Reshaping a minibinder's interface with a MerR regulator

The starting design was a 66-residue minibinder that laid two helices against a helical surface of its target, a MerR-family DNA-binding transcriptional regulator from Actinomycetes.

Target sequence: MSISDAAAMAGVTAHTLRYYERVALLDPVAKNEAGRRRFTERDLARIEFISRLRATGMPIRQVRRYVELIRAGEHTEPERIALLEAHRLTVKTRLAEIQASLDTIDSKIANYRTKRVRRIS

Starting binder: MSPEIRRILRQMRELRRDFLAAARRAIRSGSPRAVYYLVKEYPENSRIYMARLLRAVLRERGLDLD

Here is the predicted structure of the unmutated complex.
């Protein structure tokens, strides 16, 4: 599958995929006789997972560390789990902050609707 | 106690519970680095909730921090 097809299936841009290759988040992608990249289903699974970690705010350095731990073998599973559990706590903290901000916005909207008076609070 | 303050306190309890469970697993694994990854992130997460709690308490009493 081409880089354009792989990007579309993973929900990212081709620019993002080339970046992931450049920073060593992907295994080397095989090329066909024409010199074009040929992405596998395994490559797609890695790309999708990396993209989810990035979308939830994991820094690229930490994503690279996670990939390095996978490559190092099964003995690193406790480190991989801990890294993901730590990130999970951070994501839950960020979700709570966003919800609190939304609640504030909802209160402001409700106040404007009820009083029909512009106020600076 | 206001619903906002109750929510923040519940979230703080959940954070502590989840951290301790993860820490126990990391300690049982025998990997000091697994423990390090968890300990490294916890203080900042805890600080954020403490700041939210203080702001909520002050706001309830009519004291605006902004």
């Amino acid at each position: 599958m081409s880089i354009s097809d792989a990007a579309a299936m993973a929900g990212v841009t081709a620019h993002t995929l080339r970046y992931y290759e450049r920073v060593a988040l992907l295994d080397p992608v095989a090329k066909n006789e024409a010199g074009r990249r040929r992405f596998t289903e395994r490559d797609l699974a890695r790309i999708e997972f990396i993209s989810r970690l990035r979308a939830t705010g994991m820094p690229i350095r930490q994503v690279r560390r996670y990939v390095e731990l996978i490559r190092a073998g099964e003995h690193t599973e406790p480190e991989r789990i801990a890294l993901l559990e730590a990130h999970r706590l951070t994501v839950k903290t960020r979700l709570a902050e966003i919800q609190a901000s939304l609640d504030t916005i909802d209160s402001k909207i409700a106040n404007y609707r009820t009083k029909r008076v512009r106020r600076i609070s | 106690m206001s619903p906002e303050i109750r929510r923040i306190l519940r979230q703080m309890r959940e954070l502590r519970r989840d951290f301790l469970a993860a820490a126990r697993r990391a300690i049982r694994s025998g990997s000091p680095r697994a423990v390090y990854y968890l300990v490294k992130e916890y203080p900042e997460n805890s600080r954020i909730y403490m700041a939210r709690l203080l702001r909520a308490v002050l706001r309830e009493r009519g004291l605006d921090l902004d």

The first helix formed salt bridges from R7 to target D103, D18 to target R88 and K92, and R25 to target E85, while L15 and F19 covered target L89. The second helix ran along the target from E79 to E97. All structures and binding effects described here were computed, not measured. Each candidate carried edits to the baseline, the best binder so far.

The first candidate, N45S, shortened a second-helix asparagine that hydrogen-bonded to target T90 and T93. The predicted effect on affinity was strongly detrimental. No reliable bound arrangement emerged, perhaps because serine could not reach both threonines.

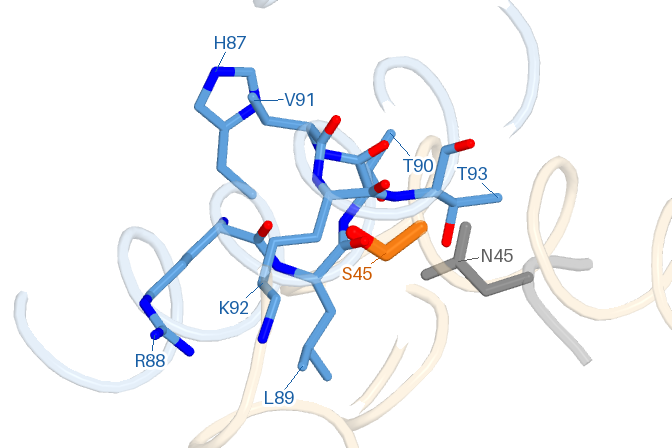
N45S overlaid on the baseline pose near target T90 and T93, with the old side chain gray, the new one orange and target residues blue. Each close-up shows one of several predicted models, with close polar atoms joined by dashes; the description keeps to bonds found in a majority of the models.

E41A trimmed a second-helix glutamate that lay against target A86 and hydrogen-bonded to target T90. Following this edit, the complex was predicted to be more stable, and it became the baseline. Alanine kept only the A86 contact, suggesting that the hydrogen bond had not repaid the cost of partly burying a charge.

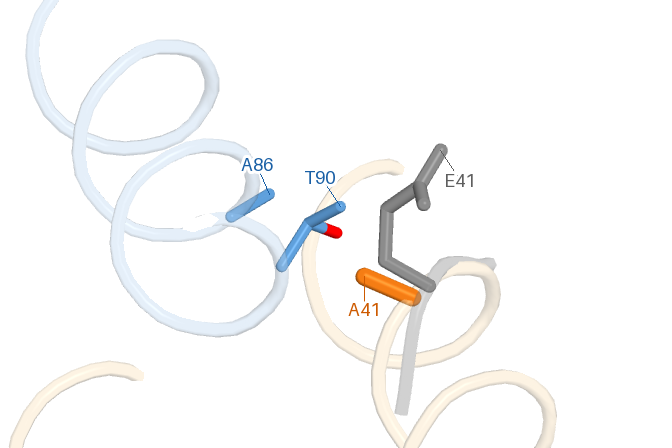
E41A beside target A86 and T90.

The next candidate combined F19L, R33E, Y49L and R52K. F19 had touched target L89, R33 had paired with target E79, Y49 had covered target T93 and A96, and R52 had grazed target A96 and A100. The predicted outcome was a large loss of affinity, with no dependable placement. Repulsion between E33 and target E79 was plausible, but no single edit could be blamed.

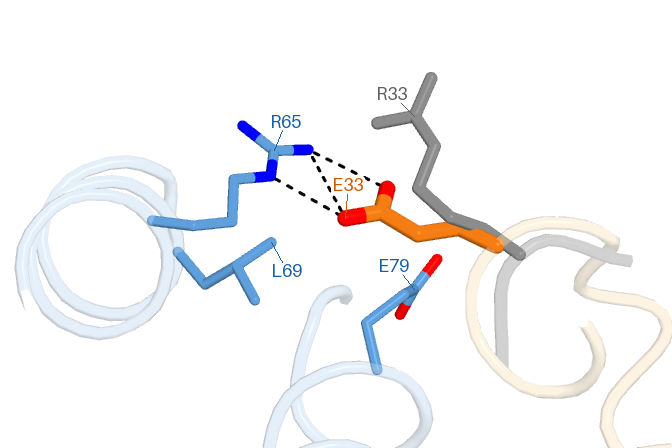
R33E with target R65, L69 and E79.

Y37N replaced a second-helix tyrosine that hydrogen-bonded to target R65 and rested on target E79, A82 and L83. The variant's modelled grip loosened greatly, leaving its position uncertain. Asparagine probably lacked both the ring's broad surface and its reach.

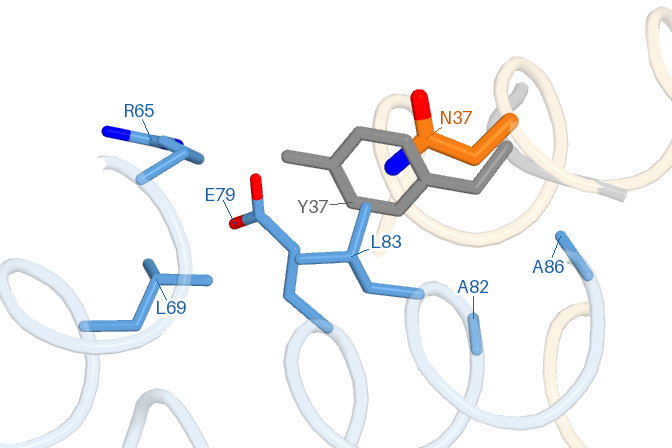
Y37N among target R65, E79, A82 and L83.

R33L removed a second-helix arginine that paired with target E79 but lay near the like charge of target R65. Judged against the baseline, the computed effect on binding was about neutral, and the edit was not kept. Leucine still touched target E79, which gained a hydrogen bond from binder S31. Lost attraction and relieved repulsion may have roughly cancelled.

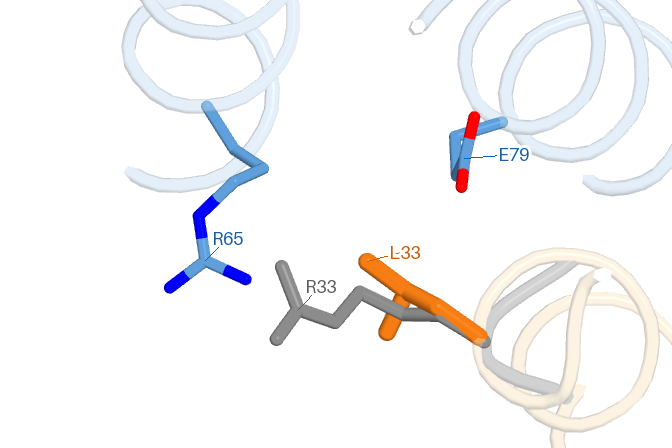
R33L with target R65 and E79.

A34E lengthened a second-helix alanine that brushed target P78, E79 and A82. Its expected effect on affinity was severely detrimental, and no convincing complex formed. Space there was probably limited, and the charge of target E79 may have added to the penalty.

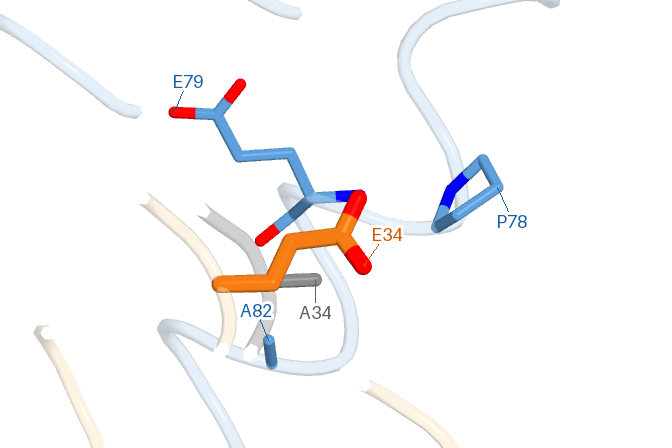
A34E facing target P78, E79 and A82.

A22E changed a first-helix alanine seated against target E85. Afterwards the modelled complex was far less stable, without a well-defined arrangement. The likely difficulty was fitting a larger, acidic side chain against another glutamate.

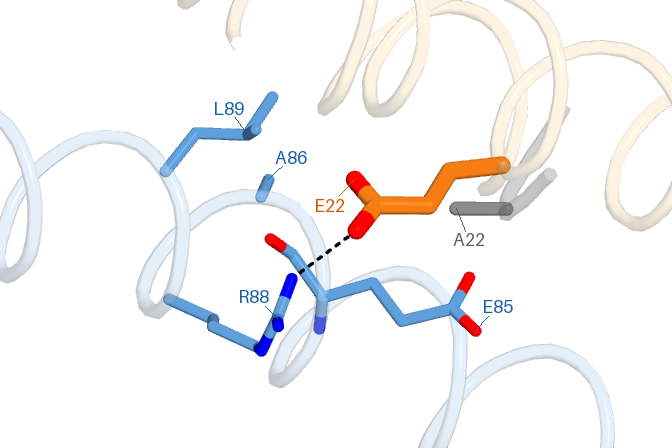
A22E near target E85, A86, R88 and L89.

L54Q altered a second-helix leucine with no lasting target contact. The prediction was a gain of affinity, and the edit was carried forward. Glutamine also stayed clear of the target. Elsewhere, Y37 gained a hydrogen bond to target E79 and L38 lost contact with target A82, but these shifts did not clearly explain the gain.

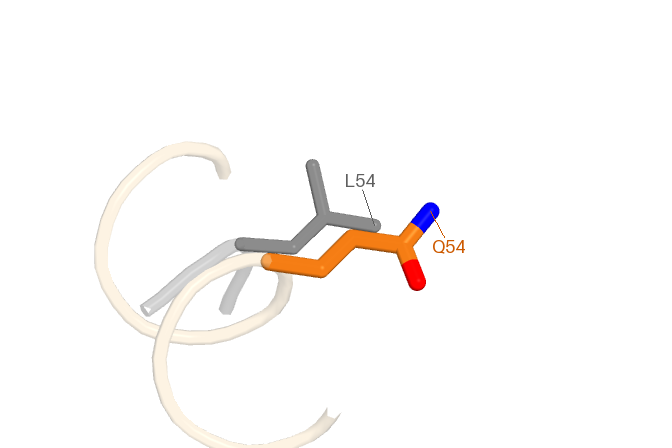
L54Q, with no target residue near enough to be drawn.

R52M exchanged a second-helix arginine that only skimmed target A96, E97 and A100. The predicted grip tightened, and this candidate became the baseline. Methionine settled against target A96 and E97, although F19 lost contact with target L89. A flexible nonpolar chain apparently suited the alanine and the glutamate's hydrocarbon portion better.

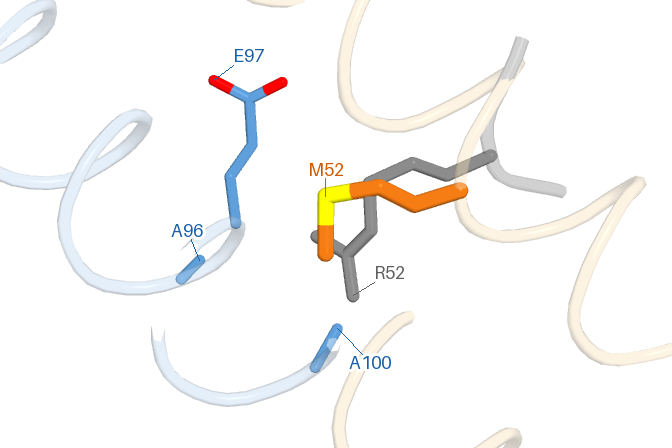
R52M with target A96, E97 and A100.

Q11N, A23L, Y36E and Y49L came together. Q11 had grazed target A96, Y49 had lain on target T93 and A96, and the other two had no persistent partner. Against the baseline, the computed effect on binding was an improvement, and all four were kept. N11 now rested on target A96 and L49 on target T93, while L23 and E36 remained unengaged. Target K92 switched its salt bridge from binder D18 to E14, R7 reached target Q99, and F19 regained target L89. The first helix may have seated better, though no one edit could be credited.

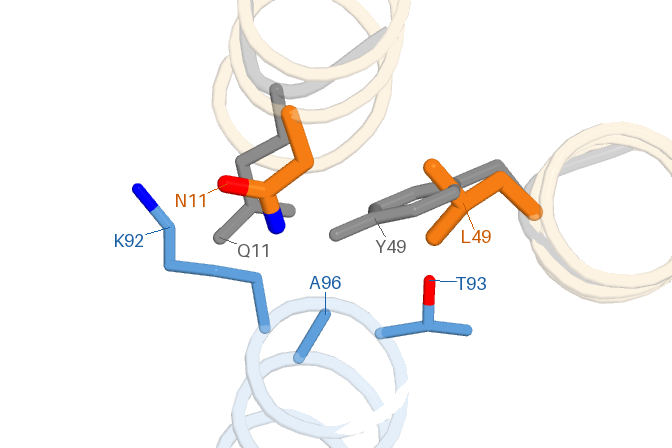
Y49L and Q11N with target K92, T93 and A96.

Another candidate joined R25H, S31H, A34F and M52A. R25 had paired with target E85, the loop residue S31 had brushed target E79, A34 had skimmed target P78, E79 and A82, and M52 had covered target A96 and E97. The predicted effect on affinity was highly detrimental, and the binder could not be placed reliably. Crowding at position 34, a missing salt bridge and reduced packing could all have contributed.

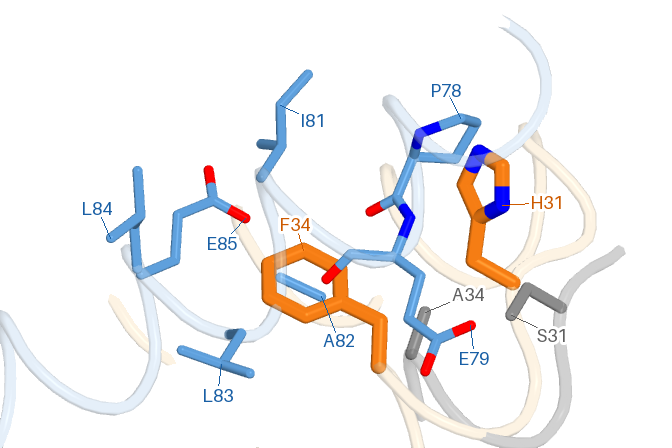
A34F and S31H overlaid on the baseline pose near target P78, E79 and A82.

A34I alone put a branched side chain where alanine lightly met target P78, E79 and A82. Following the edit, the complex was computed to be much less stable. Isoleucine pressed against all three, but binder S29 lost its hold on target P78. The extra bulk may have propped the neighbouring surfaces apart.

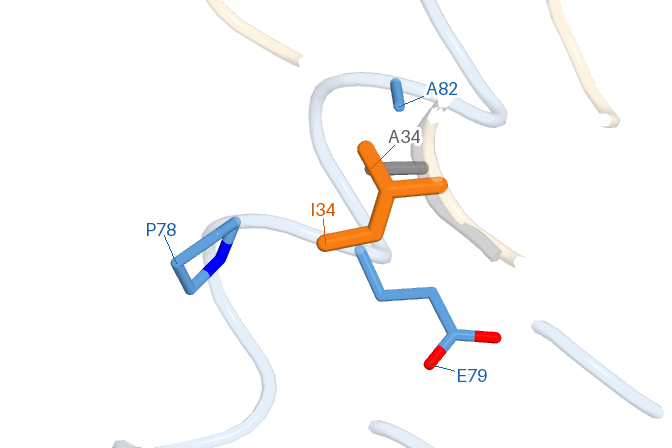
A34I beside target P78, E79 and A82.

A34G removed the same alanine's methyl group from that patch. Essentially no change in affinity was predicted, and alanine stayed. Glycine still grazed target E79 and A82, suggesting that smallness mattered more here than the methyl's contacts.

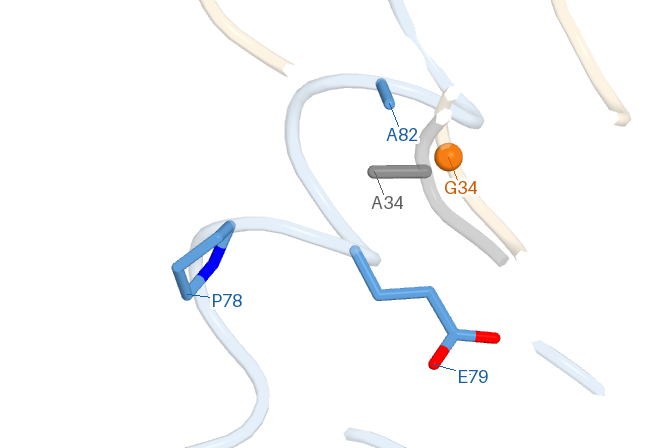
A34G with target P78, E79 and A82.

R7N shortened the first-helix arginine that touched target Q99 and formed a salt bridge with target D103. The modelled grip neither tightened nor loosened appreciably, and the baseline stood. Asparagine scarcely reached target D103, while target K92 regained its bridge to binder D18 and lay near the like charge of binder R17. The outlying salt bridge was perhaps worth little, or was compensated.

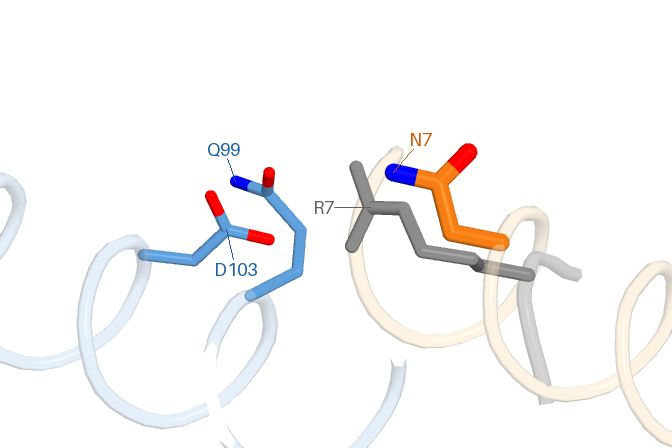
R7N with target Q99 and D103.

L15V, F19V, A22L and I48M were tried as a set. L15 and F19 had covered target L89, A22 had met target E85, and I48 had lain against target T93 and E97. Relative to the baseline, predicted binding was sharply reduced, and no trustworthy pose was found. The valines may have left target L89 uncovered while leucine crowded position 22, but the effects were not separable.

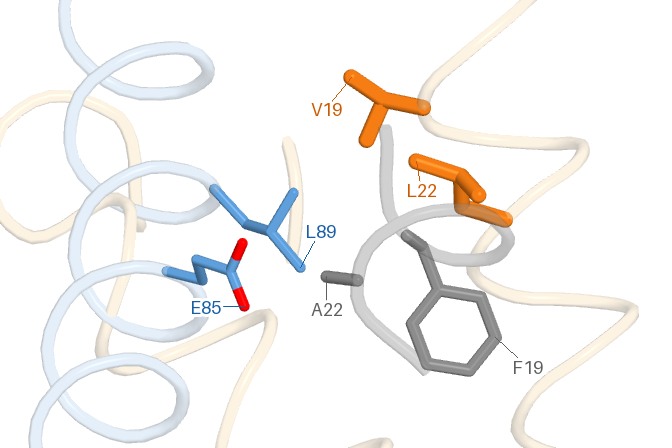
A22L and F19V overlaid on the baseline pose near target E85 and L89.

A further candidate carried I8V, N45L, I48E and M52L. I8 had no regular target contact, whereas N45 bonded to target T90 and T93, I48 touched target T93 and E97, and M52 touched target A96 and E97. The expected effect on affinity was strongly detrimental. The binder shifted, none of the new residues held a steady contact, and A41 left target A86. Together, the edits probably undid the second helix's anchorage.

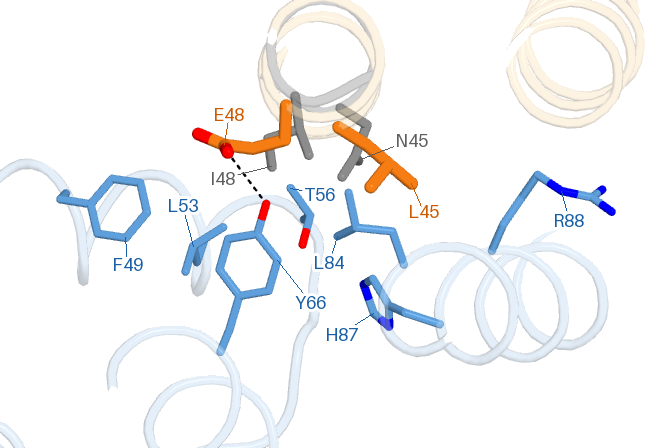
N45L and I48E, with the baseline binder overlaid on the candidate's pose, near target F49, L53, L84, H87 and R88.

E4L replaced a glutamate early in the first helix that just reached target A100. The resulting complex was predicted to be about equally stable, and the edit was dropped. Leucine only brushed target A100 and D103, probably too peripherally to matter.

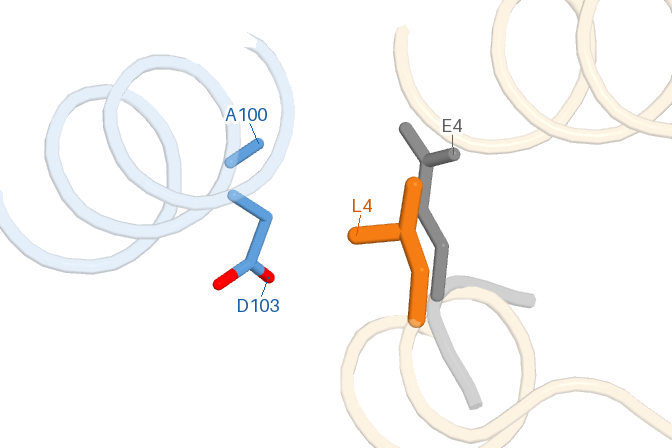
E4L near target A100 and D103.

The best design therefore carried Q11N, A23L, Y36E, E41A, Y49L, R52M and L54Q. It was predicted to bind far better than the start, with a confidently modelled interface.

Final binder: MSPEIRRILRNMRELRRDFLAALRRAIRSGSPRAVEYLVKAYPENSRILMAMLQRAVLRERGLDLD

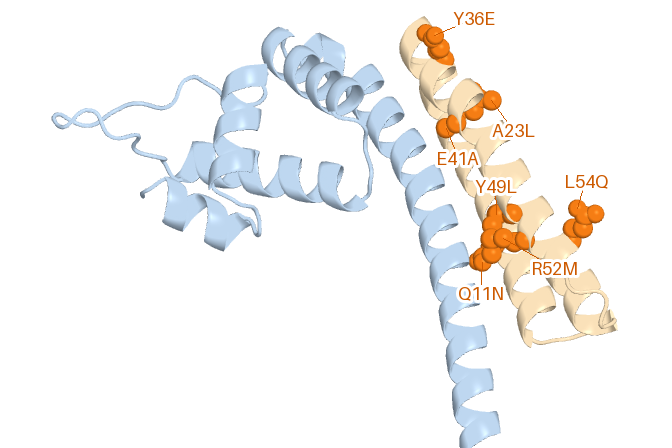
The final complex, with the target pale blue, the binder pale orange and side chains that differ from the start as orange spheres.

For this target, the predictions favored a second helix anchored by tyrosine at 37, spanning target R65, E79, A82 and L83, and by asparagine at 45, bonding to target T90 and T93. They preferred a small uncharged residue at 41 and methionine at 52, alongside nonpolar side chains at 38, 48 and 49. On the first helix, the favored design kept L15 and F19 over target L89 and complementary charges facing target E85, R88 and K92, although these were never tested singly. Binder positions 4, 7 and 33 each tolerated a substitution. The predictions argued against shortening either anchor, placing glutamate at 22, or putting anything larger than alanine at 34, even where it added contacts.